Interviewer: The target is a DUF4402 domain-containing protein from Azospirillum: MNAVKAGHFSFNNVASNNTSLEIISPSANIAGAIVRTAVLNLYGAGVVYLITGTSAPGAIGTGTSVLSSHYAPQASGMVIPYSIELPPGKGLWLRPEGTPAGGGIHVTYDLYSA

The starting binder is an antibody Fv, numbered sequentially along each chain: VH: EVQLVESGGGLVQPGGSLRLSCAASGFDVFNYDIHWVRQSPGKGLEWVARILPKLDLIRYADSVKGRFTISADTSKNTAYLQMNSLRAEDTAIYYCSRGSDGPDNALAYWGQGTLVTVSS VL: DIQMTQSPILLSASVGDRVTITCRASQDIGNWLAWYQQRTNGSPRLLIYSASKLQSGVPSRFSGSRSGTDFTLTISSLQPEDIADYYCQQSENNPWTFGAGTKVEIK

This is the structural model for those sequences.
């Protein structure tokens, strides 16, 4: 198991059910970004999605770029065991669905310079 | 040339069961959000259920939860709606529809519909 | 569930008239609203997606707009082939919900 470099920026927040929480805005990602560490939390039964795109997502569907998801019958967390590079202009969102208690995320990331 | 063809509608008694099929062509059912939407006489459109197989995503309208089951057979490129414990208010034309490629989830493709009549 | 309140229920207009149909969401849905046309004995046809974007193959006399939770479908110059039922639909949250519909007729 290799040590993981934490990103320069950190983001820690919660999202209500059926709400898309913005982690990295598309406009902040001018030259590319890398998610260094990420933990997705469910606060009850349901699913939480990690999503990328050029705009805030609505409900999950065919056109949703889902990077990862955590589906569980009770409150729990999931570690994403790898870094994720985002092309320039792509943002990052967390969206809990089917989970009245909502979800949360802990992320560190870097933004590349132009 | 995306096409969706519904079949399996008919007349059924209350409490009965029926299975609708949605044969898809021009795309792989595994990758796309397939919806069932119904339209009753004198009423508007009502969303019933959806499946997106690549994400194991299935959702139902509250009015059909526990009675209807949506599924897909990717080897046949077909989606199904198993309808159990049918009620008179389930009488409708049932459309199969495919979601868009984009984040908007608009229903860009529709079949011709299949009529389900639930009558004592 | 998000309720979509559509008005009017029935709209009578003359050929060439500007026609406006409105739809109000019971909560914020962003731009995740679509408009559909359904002619007699036909399947629904997508006209507008993302509140204001015109679907390919739809005449440019159709347009959509948003102000907060109020959404509008406009037909700039009503044509005889526009006789149909029209529905709005939100796709922000499951379940997807439709407006009750607007019947458009010529007279």
């Amino acid at each position: 198991m290799n040590a993981v470099k934490a990103g320069h920026f950190s983001f820690n927040n919660v999202a209500s059910n059926n709400t898309s929480l913005e982690i990295i805005s598309p406009s902040a990602n001018i030259a590319g970004a890398i998610v260094r560490t990420a933990v997705l939390n469910l606060y009850g039964a349901g699913v939480v999605y990690l999503i990328t795109g050029t705009s805030a997502p609505g409900a999950i569907g065919t056109g949703t770029s889902v990077l990862s998801s955590h589906y569980a019958p009770q409150a729990s967390g999931m570690v994403i065991p790898y870094s994720i590079e985002l092309p320039p202009g792509k943002g990052l969102w967390l969206r809990p669905e089917g989970t009245p208690a909502g979800g949360g995320i802990h992320v560190t990331y870097d933004l590349y310079s132009a | 040339e995306v096409q969706l063809v519904e079949s399996g509608g008919g007349l059924v008694q209350p409490g009965g069961s029926l299975r609708l099929s949605c044969a898809a062509s021009g795309f792989d059912v595994f990758n796309y959000d397939i919806h069932w939407v119904r339209q009753s006489p004198g009423k508007g459109l009502e969303w019933v259920a959806r499946i997106l197989p690549k994400l194991d995503l299935i959702r139902y309208a509250d009015s059909v939860k526990g009675r209807f089951t949506i599924s897909a057979d990717t080897s046949k490129n077909t989606a199904y709606l198993q309808m159990n414990s049918l009620r008179a208010e389930d009488t409708a034309i049932y459309y199969c529809s495919r979601g868009s490629d984009g984040p908007d989830n608009a229903l860009a493709y529709w079949g011709q519909g299949t009529l389900v009549t639930v009558s004592s | 569930d998000i309720q979509m309140t559509q008005s009017p229920i029935l709209l009578s207009a003359s050929v060439g008239d500007r026609v406006t149909i409105t739809c109000r969401a019971s909560q914020d849905i962003g731009n995740w609203l679509a408009w559909y046309q359904q002619r007699t004995n036909g399947s629904p046809r997508l006209l507008i997606y993302s509140a204001s974007k015109l679907q390919s193959g739809v005449p440019s006399r159709f347009s959509g707009s948003r102000s907060g939770t109020d959404f509008t479908l406009t037909i700039s110059s009503l044509q005889p082939e526009d006789i149909a039922d029209y529905y709005c639909q939100q796709s922000e949250n499951n379940p997807w919900t439709f407006g009750a519909g607007t019947k458009v007729e010529i007279k």

Where do they meet?

Designer: Mainly at the target loop from A56 to T64. Light W32 rests against target P57 and G58, and light W96 against A59, whose backbone hydrogen-bonds with light E92 and heavy N105. Heavy Y32, D33, R50, L52 and L57 surround target I60 to T62. Two salt bridges reach the target's strands, from heavy R59 to E97 and from light E92 to R95. All structures and outcomes here are computed predictions, not measurements.

Interviewer: How does heavy D101E with light W32F fare?

Designer: It ranks better and becomes the current lead. The smaller ring of light F32 still covers target P57 and G58, while the longer heavy E101 grazes target T62 as well as G63. Elsewhere, light N93 loses a hydrogen bond to target R95, and light W96 loosens against target A59. These contacts don't explain the gain, and neither swap can be credited alone.

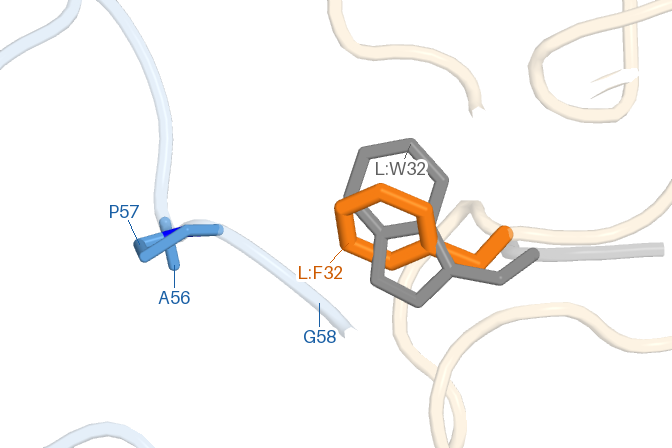
Light W32F beside target A56, P57 and G58, with the old side chain gray, the new one orange and target residues blue. Throughout, dashed lines are the polar contacts of just the one model drawn; the text follows the consensus of the predictions, so the two can differ.

Interviewer: What about heavy D33Y/P103N?

Designer: That variant scores far below the current lead. Heavy D33 normally hydrogen-bonds through its backbone to target T62, and heavy P103 skims target G63. The variant cannot be placed reliably, so its contacts are unknown. A bulky tyrosine may crowd the target loop, or losing proline may make CDR-H3 too flexible.

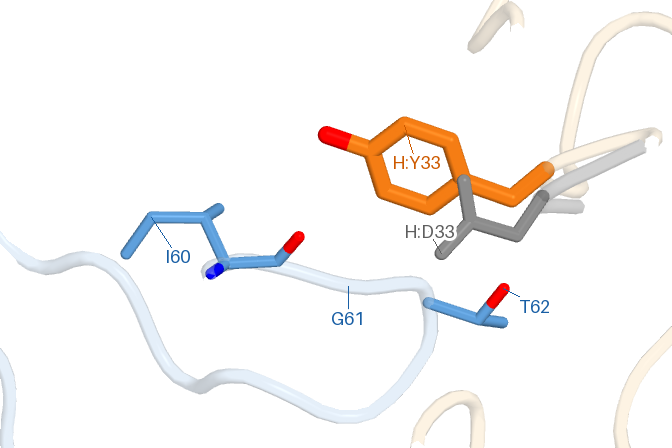
Heavy D33Y, laid onto the earlier design's pose, near target I60, G61 and T62.

Interviewer: And light F32L/N93D?

Designer: It ranks far worse. In the current lead, light F32 lies against target P57 and G58, and light N93 against target N18. Leucine gives up the flat face that suits proline and glycine, while aspartate adds a charge that is costly to bury. Either could matter, but there is no dependable structure to check.

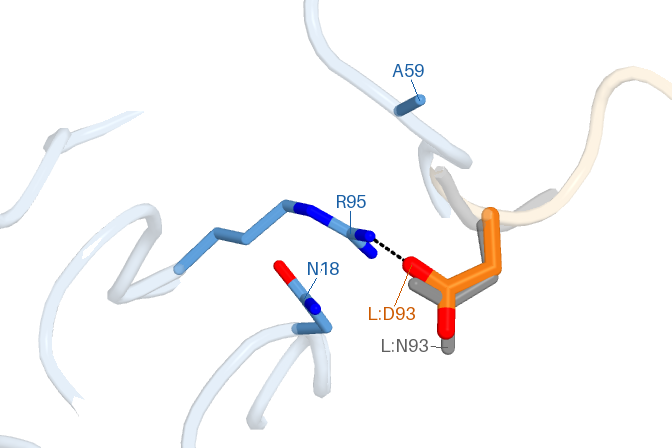
Light N93D with target N18, A59 and R95.

Interviewer: What happens with heavy D33E and light F32Y?

Designer: The pair is predicted to be very damaging. Both swaps are conservative: an extra methylene beside target T62, and an extra hydroxyl on the ring covering target P57 and G58. Yet the binding geometry becomes uncertain, suggesting that at least one of these spots has little room for the added group.

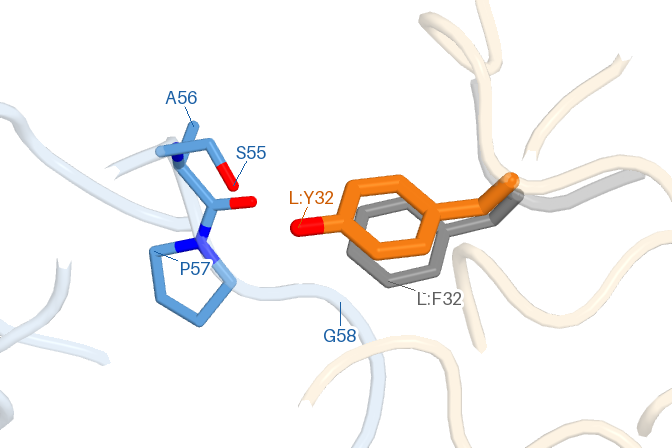
Light F32Y, superimposed on the earlier design's pose, beside target S55 through G58.

Interviewer: How about heavy P53T/L55F with light E92Y?

Designer: This is expected to be a stronger binder, and all three swaps carry forward. Heavy L55 only brushes target I60 and V66, whereas phenylalanine settles against both hydrophobic side chains. Light Y92 gives up the salt bridge to target R95, but keeps its backbone hydrogen bonds to target A59 and R95 and adds contact with G58. Light N93 also regains its bond to target R95. Heavy position 53 makes no lasting contact either way. Better packing plausibly outweighs the lost charge pair, though the contributions can't be separated.

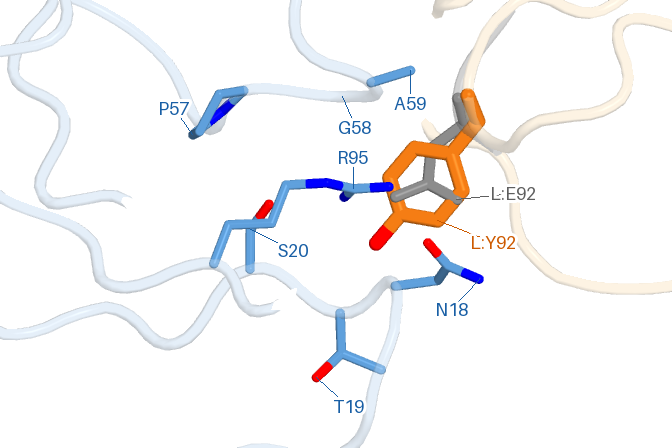
Light E92Y among target residues including G58, A59 and R95.

Interviewer: What does heavy N105F do alone?

Designer: It ranks far worse than the current lead. The asparagine hydrogen-bonds to the backbone of target A59, which a phenyl ring cannot do. No trustworthy pose emerges, so I can only infer that the lost bond, the added bulk or both are responsible.

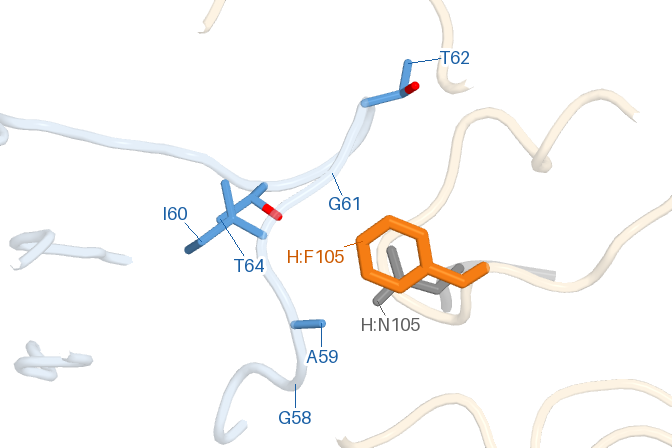
Heavy N105F beside target G58 through T62, and T64.

Interviewer: And heavy N105G with light F32L?

Designer: A weaker binder is expected. Glycine loses the bond to target A59, and leucine makes only glancing contact with target A56, P57 and G58. New hydrogen bonds form from light S91 to the backbone of target A59 and from light Y92 to that of target S20, but apparently don't compensate.

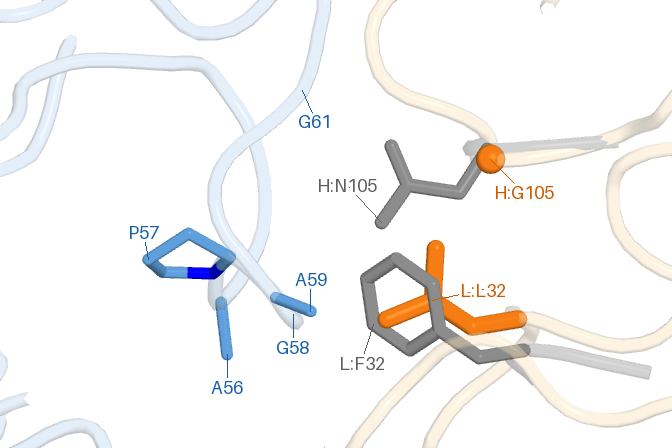
Light F32L and heavy N105G with target A56 through A59, and G61.

Interviewer: Where does heavy D33H/L57F with light Y92S land?

Designer: Far below the current lead. Heavy D33 and L57, which meet target T62 and I60 respectively, both become rings, while serine removes the light-chain ring beside target G58. Crowding and lost packing are both plausible, but the modelled complex is too uncertain to distinguish them.

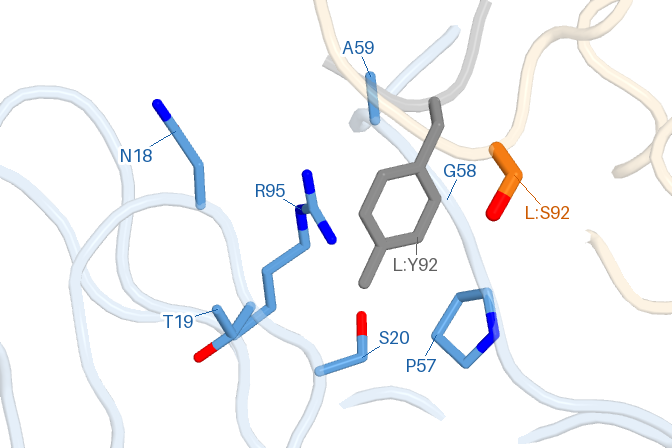
Light Y92S near target residues including G58, A59 and R95.

Interviewer: What about heavy K54Y/F55H/N105F?

Designer: It is predicted to be severely damaging. In the current lead, heavy K54 leans on target T62 and bonds to its backbone, heavy F55 covers target I60 and V66, and heavy N105 bonds to target A59. The variant has no reliable placement. Since N105F alone already causes a large drop, we learn little about the other swaps.

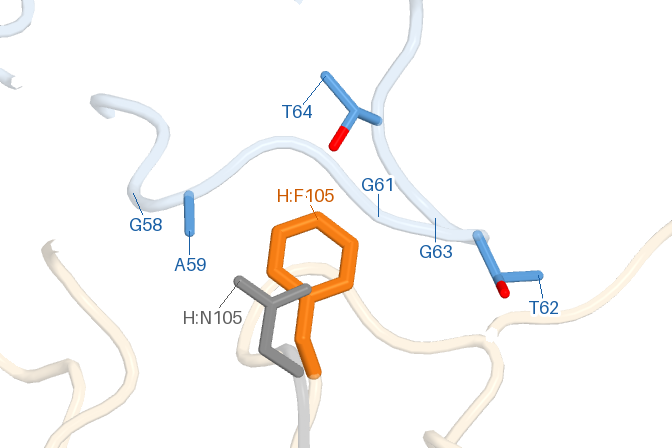
Heavy N105F with target G58, A59 and G61 through T64.

Interviewer: How does heavy Y32D with light Y92F compare?

Designer: It scores below the current lead. Heavy Y32 sits against target T62, which the short aspartate hardly reaches. Light F92 keeps tyrosine's contacts with target G58, A59 and R95. That points toward the heavy swap as the cost, without isolating it.

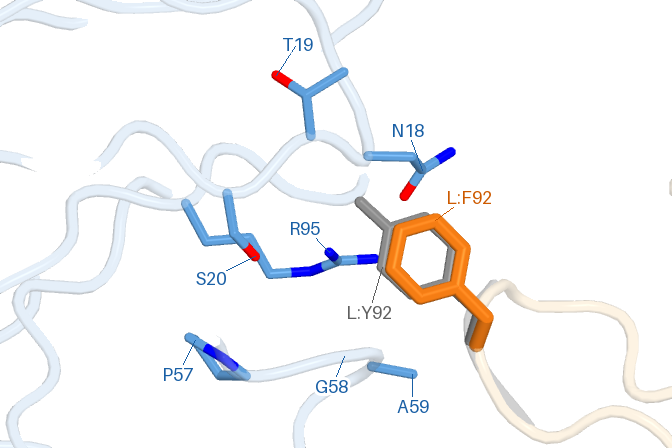
Light Y92F near target residues including S20, G58, A59 and R95.

Interviewer: And heavy L52I with light F32L?

Designer: That variant is expected to be a much weaker binder. Heavy I52 keeps target G61 but loses T62, and light L32 keeps target P57 but loses G58. Heavy Y32, D33 and K54 also let go of target T62, while light Y92 gains a bond to the backbone of target S20. Isoleucine branches closer to the backbone and may disturb the fit around the loop, though the missing light-chain ring could also contribute.

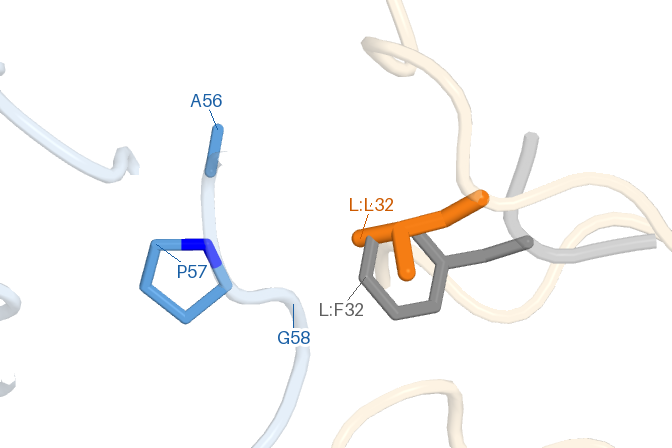
Light F32L beside target A56, P57 and G58.

Interviewer: What comes of light Y92F/N94R?

Designer: It ranks far worse. Light N94 sits just within reach of target A59 and E97, so arginine might seem a natural partner for that glutamate, yet no convincing pose results. Because light F92 preserves its contacts in the earlier variant, I suspect the long arginine doesn't fit.

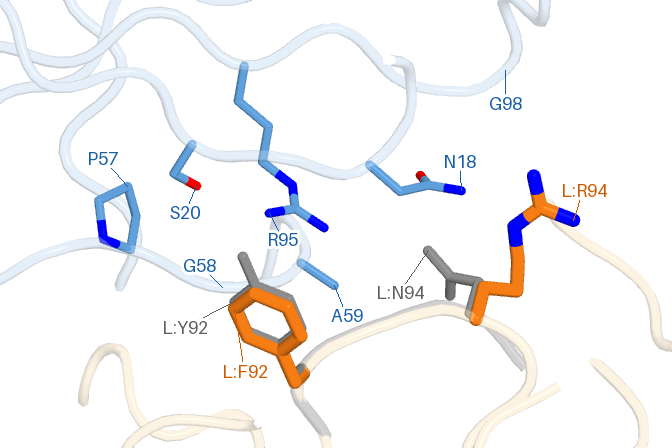
Light Y92F/N94R with target residues including G58, A59, R95 and G98.

Interviewer: What does light W96F do alone?

Designer: The swap is predicted to be advantageous and joins the current lead. Tryptophan has only marginal contact with target A59 in this background, while phenylalanine sits against it. The smaller ring probably fits the alanine's methyl group more comfortably, and here the gain belongs to one swap.

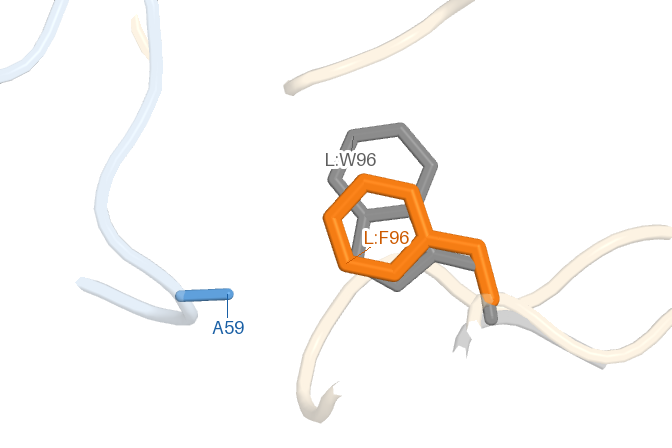
Light W96F beside target A59.

Interviewer: And heavy D33N/R59K with light N93Y?

Designer: These are predicted to be tolerated, scoring about level, so the current lead stays. Heavy N33 keeps the backbone bond to target T62, and heavy K59 keeps the salt bridge while resting against target E97. Light Y93 still meets target N18 but loses the bond to R95. New contacts from light S91, Y92 and N94 to target A59, T19 and N18, respectively, may offset that loss.

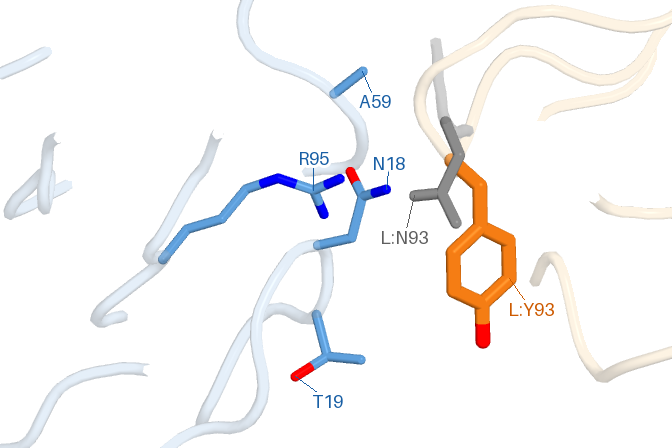
Light N93Y with target N18, T19, A59 and R95.

Interviewer: Which design is best overall?

Designer: The one carrying heavy P53T/L55F/D101E and light W32F/E92Y/W96F, which ranks far better than the start: VH: EVQLVESGGGLVQPGGSLRLSCAASGFDVFNYDIHWVRQSPGKGLEWVARILTKFDLIRYADSVKGRFTISADTSKNTAYLQMNSLRAEDTAIYYCSRGSEGPDNALAYWGQGTLVTVSS VL: DIQMTQSPILLSASVGDRVTITCRASQDIGNFLAWYQQRTNGSPRLLIYSASKLQSGVPSRFSGSRSGTDFTLTISSLQPEDIADYYCQQSYNNPFTFGAGTKVEIK

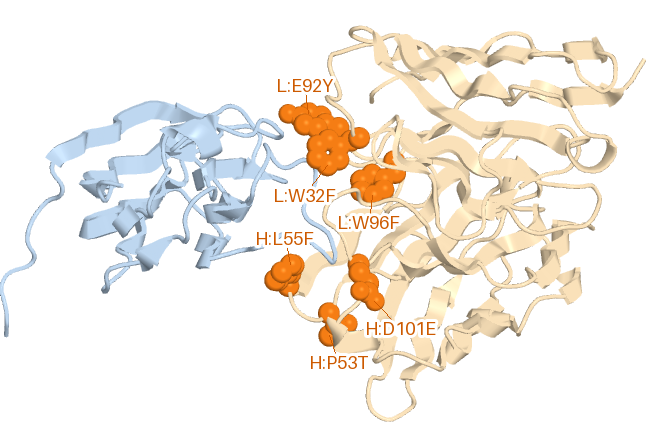
The whole final complex, with the target pale blue, the binder pale orange and side chains that differ from the start as orange spheres.

Interviewer: So what does this target want from a binder?

Designer: The predictions favor a close fit around target P57 to T62, combining aromatic packing with hydrogen bonds to the loop's backbone. That means phenylalanine at light 32 over target P57 and G58, at light 96 against target A59, and at heavy 55 on target I60 and V66. Tyrosines suit light 92, by target G58, and heavy 32, by target T62. Of these rings, only light F96 is supported by an isolated swap.

On the polar side, they favor asparagine at heavy 105 for the backbone of target A59, and a compact aspartate or asparagine at heavy 33. The best-ranked designs also retain heavy R50 and K54 along the loop, and a positive charge at heavy 59 facing target E97.

The clearest thing to avoid is phenylalanine at heavy 105. Larger residues at heavy 33, isoleucine at heavy 52, leucine at light 32 and arginine at light 94 also look unfavorable, although each appears only alongside other swaps.